Scientist: The target is bacterial pyrimidine/purine nucleoside phosphorylase: MEVSQFDNVSVVKKANLYFDGKCVSHTVLFPDGTRKTLGVIFPAALTFNTGAPEIMEINAGTCRVRLAGSEDWQTYGAGQQFSVPGNSSFDIEVQETLDYVCHFA

The starting nanobody, numbered sequentially along its chain, is: EVQLVESGGGVVQPGGSLRLSCAASGFTFRLYAMSWVRQAPGKGPEWVSRISHDGGYTYYADSVKGRFTISRDNSKNTLYLQMNSLRPEDTALYYCARWDSIGGPLESSSQGTLVTVSS

Predicted starting complex, target first:
């Protein structure tokens, strides 16, 4: 995947910390009023809830993901993405430090 | 309307135990990971524990590992926290939450249940 950048954005200075620092992100605010988060998840087994639907775009690392309501795990790495329904949750096991963008859609 | 109602708090001596419950309604409980969060007097909220939607994964803050056990009963829409070997620093208002995922802070409308650990 080509490394790209966001232009003309605001970055919230306070970091978002989850699971005692196993997941860290910063919120990015776009001129059109939307937001995304850029973050890192270190090797760990974690679980997250969703409000709005999310698309997790993976820039680097490897993980496997199980959506709530499913018993199946799917593996994702660089250049891949996965979608999570809103008002739900997913389990994620990170094998190699994950570098991601979370889109809210 | 989402409702979370905590119970089981009280006053206990150091070394004692308490079991907290959280009754959930107004959402599909079995699809959400749930957390316990506490707020000590004069401090901000502190995450304590989290459990995945089906109970398959549990997580604890380092300060409570080995002493607290989170569990859930999806058939009763109830979340639990077993607290053993309680210490004065565990004194706090405890509340359950659908701790928000990667995108931000939790949603909560609960009052919590007060735990006081004193000799």
């Amino acid at each position: 995947m080509e490394v790209s950048q966001f232009d003309n954005v605001s970055v919230v200075k306070k970091a978002n910390l989850y699971f005692d620092g196993k997941c860290v992100s910063h919120t990015v605010l776009f001129p059109d009023g939307t937001r995304k988060t850029l973050g890192v998840i270190f090797p760990a087994a974690l679980t997250f809830n969703t409000g709005a639907p999310e698309i997790m775009e993976i820039n680097a690392g490897t993980c496997r993901v199980r959506l709530a309501g499913s018993e199946d795990w799917q593996t994702y790495g660089a250049g891949q993405q996965f979608s999570v329904p809103g008002n739900s949750s997913f389990d994620i096991e990170v094998q190699e430090t994950l570098d991601y963008v979370c889109h809210f859609a | 309307e989402v409702q979370l109602v905590e119970s089981g708090g009280g006053v206990v001596q150091p070394g004692g135990s308490l079991r907290l419950s959280c009754a959930a309604s107004g959402f599909t409980f079995r699809l959400y990971a749930m957390s316990w969060v506490r707020q000590a007097p004069g401090k901000g909220p502190e995450w304590v524990s989290r459990i995945s939607h089906d109970g398959g994964y549990t997580y604890y803050a380092d300060s409570v590992k080995g002493r607290f056990t989170i569990s859930r009963d999806n058939s009763k829409n109830t979340l639990y926290l077993q607290m053993n070997s309680l210490r004065p620093e565990d004194t706090a208002l405890y509340y359950c939450a659908r701790w928000d995922s990667i995108g931000g802070p939790l949603e909560s409308s609960s009052q919590g249940t007060l735990v006081t650990v004193s000799s």

Every structure and binding effect we discuss is computed rather than measured.

Is the nanobody a worse binder after R50M?

Colleague: No, it is predicted to bind better. Position 50, at the base of the binder's second binding loop, touches target F19 and T47 with either side chain. Methionine probably suits that largely nonpolar patch because it fills the space without burying a charge. This variant becomes the baseline.

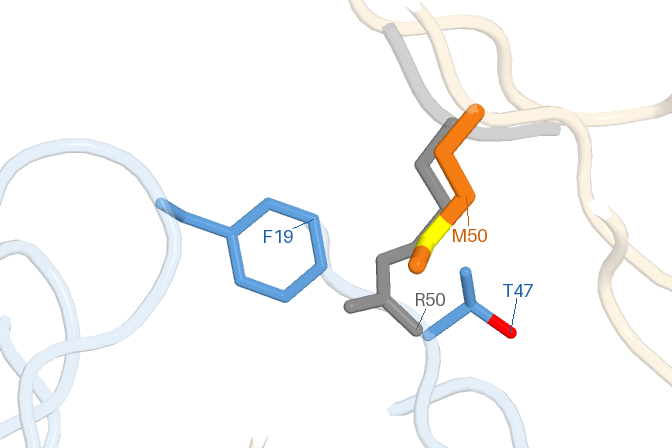
R50M, with the old side chain gray, the new one orange and target F19 and T47 blue. Throughout, dashed lines are the polar contacts of just the one model drawn; only those that persist from model to model count as bonds in the text.

Scientist: Does the Y57T variant gain or lose affinity?

Colleague: It loses a great deal of predicted affinity. Tyrosine, in that same loop, rests against target A45 and D91 and hydrogen-bonds to E93. Threonine keeps only A45, apparently lacking the reach for the others. Binder Y59 also loses its hydrogen bonds to the target backbone, though it picks up target K22.

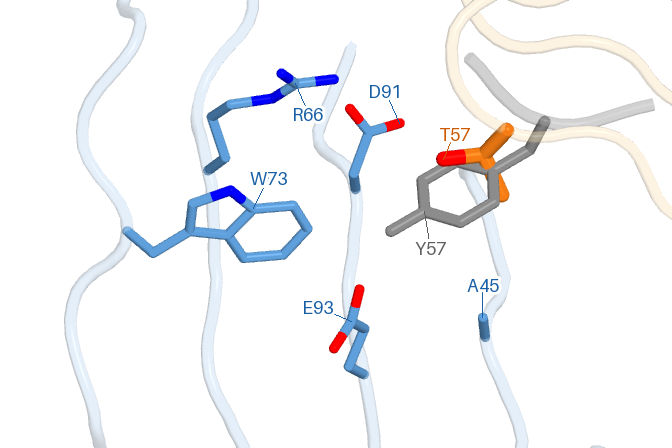
Y57T beside target A45, D91 and E93.

Scientist: Does W99T weaken or strengthen the grip?

Colleague: It weakens the modelled grip. This third-loop position keeps its backbone hydrogen bond to target N49, and threonine adds contact with target F19. But binder Y59 loses its bonds to the backbone of target A45 and L46, so tryptophan's bulk may help seat the binder.

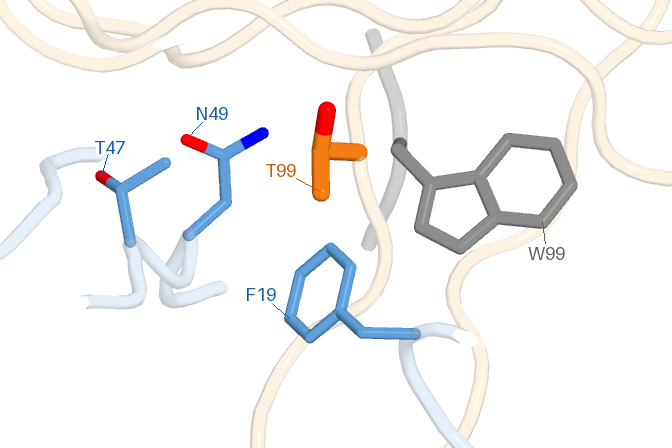
W99T near target F19, T47 and N49.

Scientist: Is Y57R+R98L+G103A worse than the baseline?

Colleague: Yes, it is expected to bind worse. Arginine forms a salt bridge with target E93 and touches W73, but gives up A45 and D91. Binder position 98 still only grazes target N49, while the new alanine meets target F104. Binder Y59 and S101 also lose hydrogen bonds. No single mutation can be blamed.

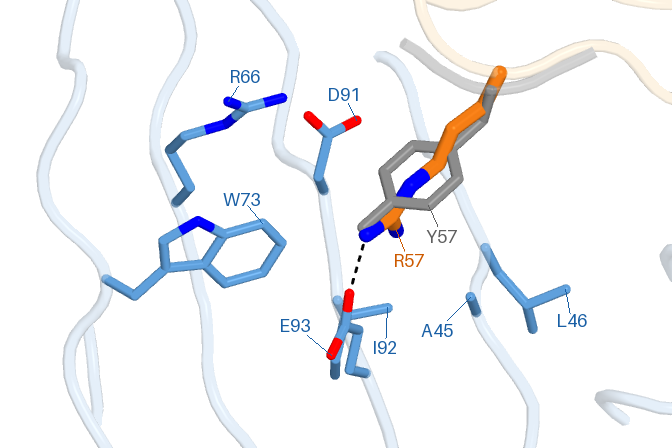
Y57R among target A45, W73, D91 and E93.

Scientist: Tell me whether Y57N gains or loses affinity.

Colleague: Computed affinity drops sharply. There is no reliable pose from which to read new contacts. Like threonine, asparagine is small and polar, and probably cannot replace a ring that lies across target A45 and D91 while reaching E93.

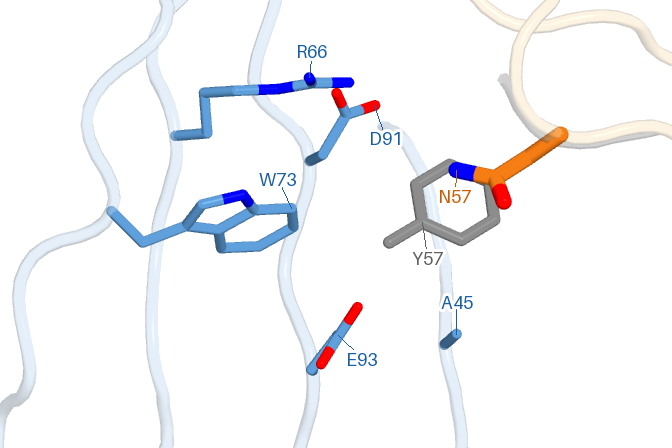
Y57N with target A45, D91 and E93.

Scientist: Does H53E loosen or tighten the hold?

Colleague: The predicted hold is far looser. Histidine, in the binder's second loop, sits against target A68, and the variant cannot be placed with confidence. Repulsion from nearby target D91 is possible, but so is simple loss of the ring's fit.

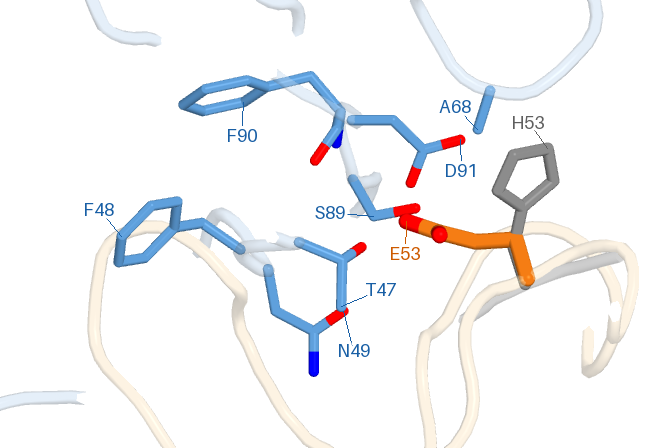
H53E laid onto the earlier design's pose, near target A68, S89 and D91.

Scientist: Does R98Q make a worse binder?

Colleague: No, it is predicted to bind about the same. At the foot of the third loop, either residue only brushes target N49, so the charge seems to matter little. The baseline still carries only R50M.

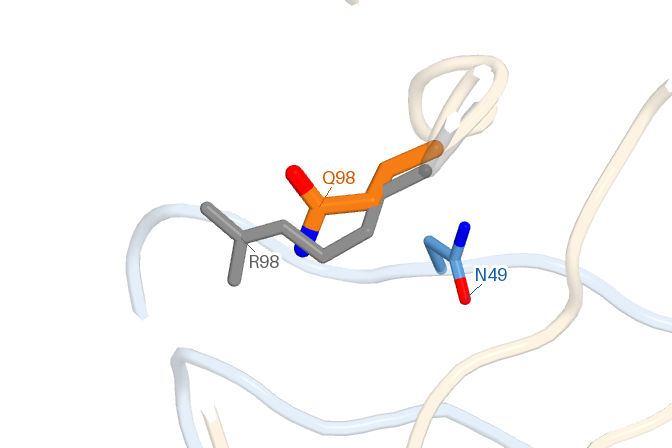
R98Q next to target N49.

Scientist: Is affinity gained or lost with S52R?

Colleague: Much of the expected affinity is lost. This second-loop serine nestles against T47 on a target strand. The variant has no dependable pose, but a long, charged arginine may not fit where serine does.

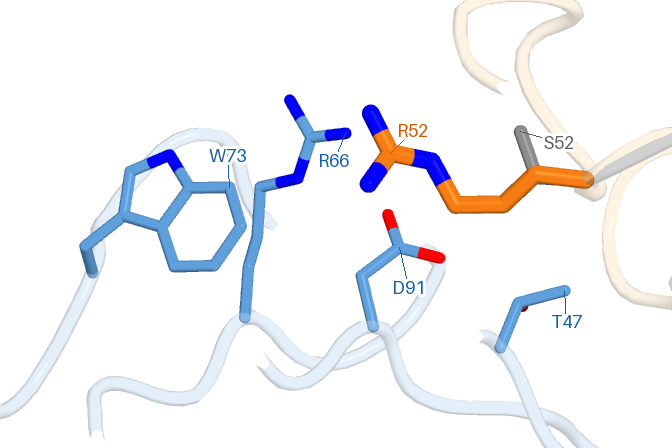
S52R placed on the earlier design's pose, with target T47, R66 and D91.

Scientist: Does S52I+Y57F+I102V weaken or strengthen the grip?

Colleague: It greatly weakens the computed grip, and the binder's placement becomes uncertain. Isoleucine adds bulk beside target T47, and phenylalanine lacks the hydroxyl that bonds to target E93. Valine shortens a residue that makes a backbone hydrogen bond to target Y18. This variant cannot separate those effects.

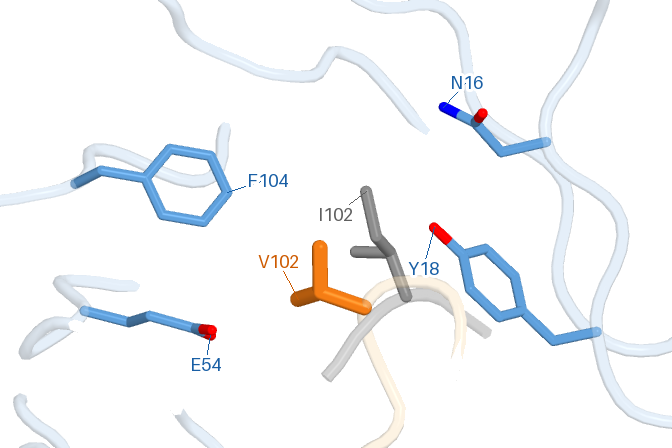
I102V overlaid on the earlier design's pose, near target Y18, E54 and F104.

Scientist: Is the binder worse after D54I?

Colleague: Yes, far worse in the prediction, with no trustworthy pose. The second-loop aspartate forms a salt bridge with target R66, although it also lies near the negative target D91. Isoleucine removes both attraction and repulsion, which suggests the bridge is worth more than the repulsion costs.

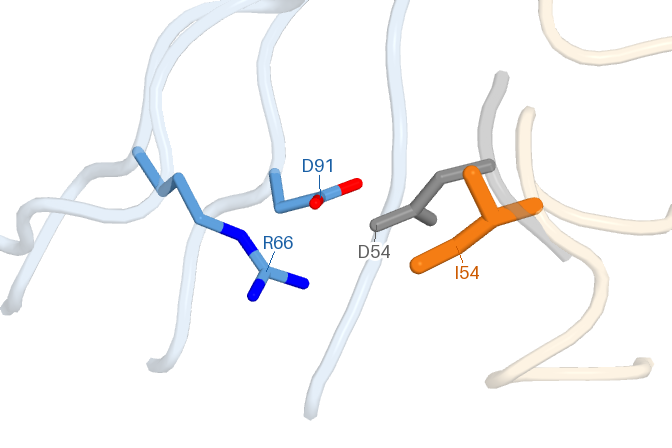
D54I beside target R66 and D91.

Scientist: Does H53T gain or lose affinity?

Colleague: Modelled affinity falls steeply, and no convincing pose emerges. Threonine is neutral, so charge cannot explain both replacements at this position. Loss of histidine's fit against A68, in a target loop, is the likelier shared cause.

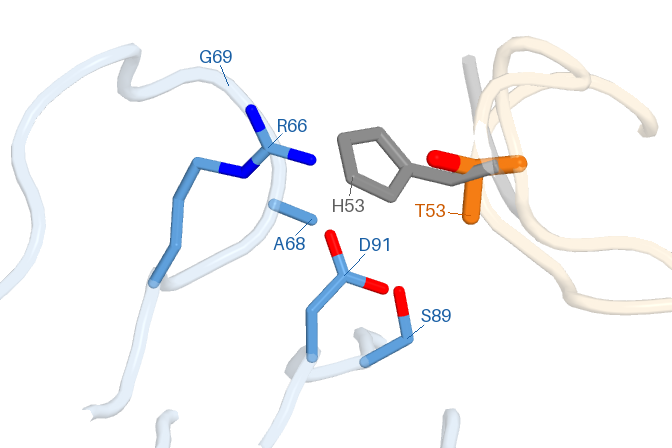
H53T near target R66, A68 and G69.

Scientist: Is the grip weaker or stronger with S52I alone?

Colleague: It is predicted to be much weaker, again without a settled pose. So this mutation could by itself account for the loss in S52I+Y57F+I102V. Charged and nonpolar replacements both fare badly, suggesting little room beside target T47.

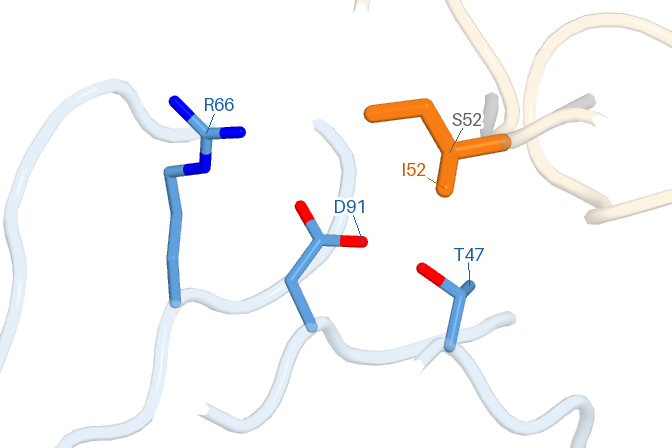
S52I with target T47, R66 and D91.

Scientist: Does D54E+W99Y+G103V bind worse than the baseline?

Colleague: Yes, it is expected to bind far worse. Glutamate keeps the charge but loses the bridge to target R66 and finds no stable partner. Tyrosine retains the backbone bond to target N49, valine meets target L17, and binder S101 loses its bond to target E54. Aspartate's shorter length may matter, though that mutation is not isolated here.

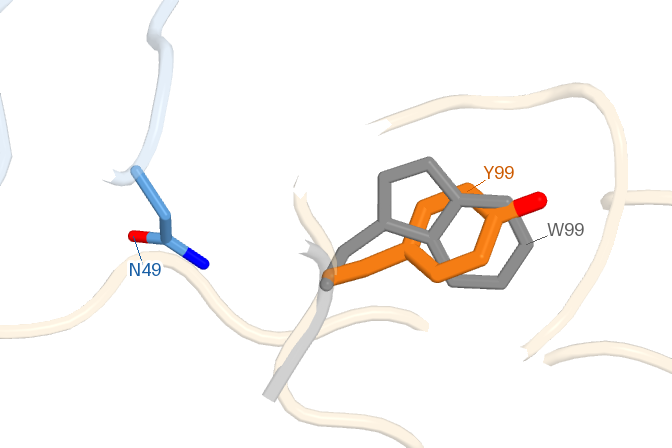
W99Y beside target N49.

Scientist: Tell me whether Y32L+Y59W+I102T gains or loses affinity.

Colleague: It gains predicted affinity and becomes the baseline. In the binder's first loop, leucine stays against target N49 and trades N87, including a hydrogen bond, for S88. Tryptophan covers target F19, A45, L46 and T47 as tyrosine does, keeping the bond to the A45 backbone but not to L46. Threonine retains the backbone bond to target Y18 and adds contact with F104. Better packing may outweigh the lost hydrogen bonds, but the credit belongs to the combination.

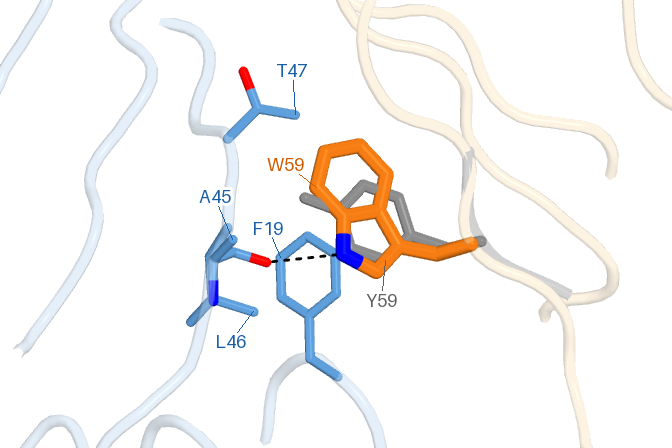
Y59W with target F19, A45, L46 and T47.

Scientist: Does D100L weaken or strengthen the grip?

Colleague: It strengthens the modelled grip. This third-loop aspartate hardly reaches target Y18 and N49, whereas leucine lies against F48 on a target strand. Exchanging a poorly engaged charge for nonpolar contact with an aromatic residue plausibly explains the gain. D100L joins the baseline.

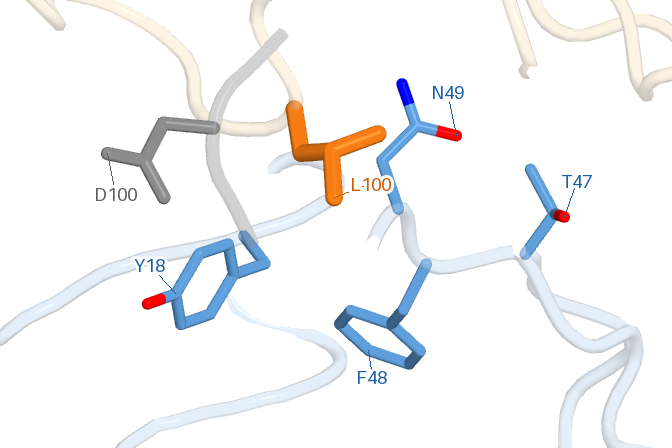
D100L near target Y18, F48 and N49, with the old binder laid onto the new pose.

Scientist: Is the binder worse after A33Q+L100T+S101Y?

Colleague: Yes, its computed binding is far worse, so the baseline stays. Glutamine adds hydrogen bonds to target T47 and N49, and tyrosine engages target Y18, F48 and E54. However, binder position 100 leaves target F48 for N49, and binder W59 loses its hold on target A45 and L46. The larger side chains may shift the binder, making new contacts at the expense of better ones, but their effect cannot be separated from losing the leucine.

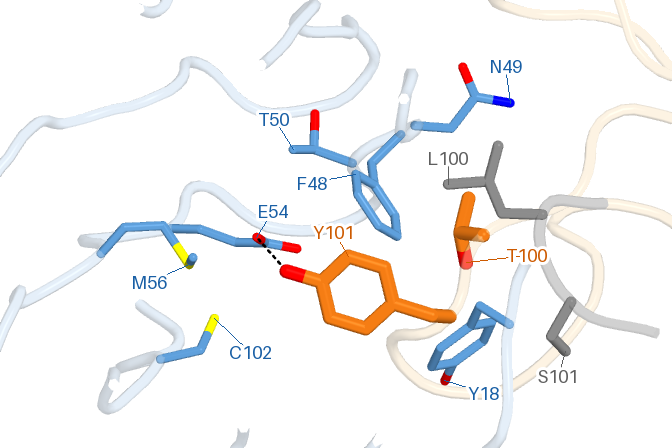
L100T+S101Y near target Y18, F48, N49 and E54, with the old binder laid onto the new pose.

Scientist: Which design ranks best overall?

Colleague: The one carrying Y32L+R50M+Y59W+D100L+I102T, which has a confidently modelled interface and is predicted to bind far better than the start: EVQLVESGGGVVQPGGSLRLSCAASGFTFRLLAMSWVRQAPGKGPEWVSMISHDGGYTWYADSVKGRFTISRDNSKNTLYLQMNSLRPEDTALYYCARWLSTGGPLESSSQGTLVTVSS

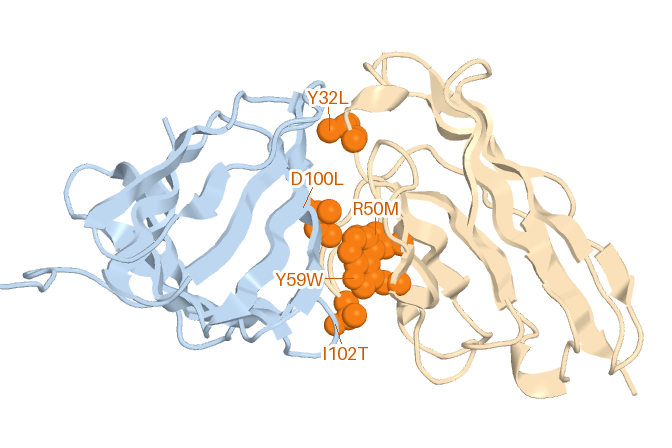
The final complex, with the target pale blue, the binder pale orange and side chains that differ from the start as orange spheres.

Scientist: What does this target want from a binder?

Colleague: The predictions favor nonpolar side chains against the target's phenylalanines: binder M50 on F19 and binder L100 on F48. They also favor binder L32, W59 and T102 as a set, with the tryptophan covering target F19 and A45 through T47. Backbone hydrogen bonds tie binder L31 to target S89, and binder A33 and R98 to target N49.

In the binder's second loop, they favor a small serine at 52 against target T47, histidine at 53 against target A68, aspartate at 54 paired with target R66, and tyrosine at 57 reaching target E93. Tryptophan is preferred at binder 99, while 98 tolerates glutamine. They argue against adding bulk at 52, replacing the ring at 53, breaking the salt bridge at 54 or shortening 57, and against new contacts that cost binder position 59 its hold on the target strand.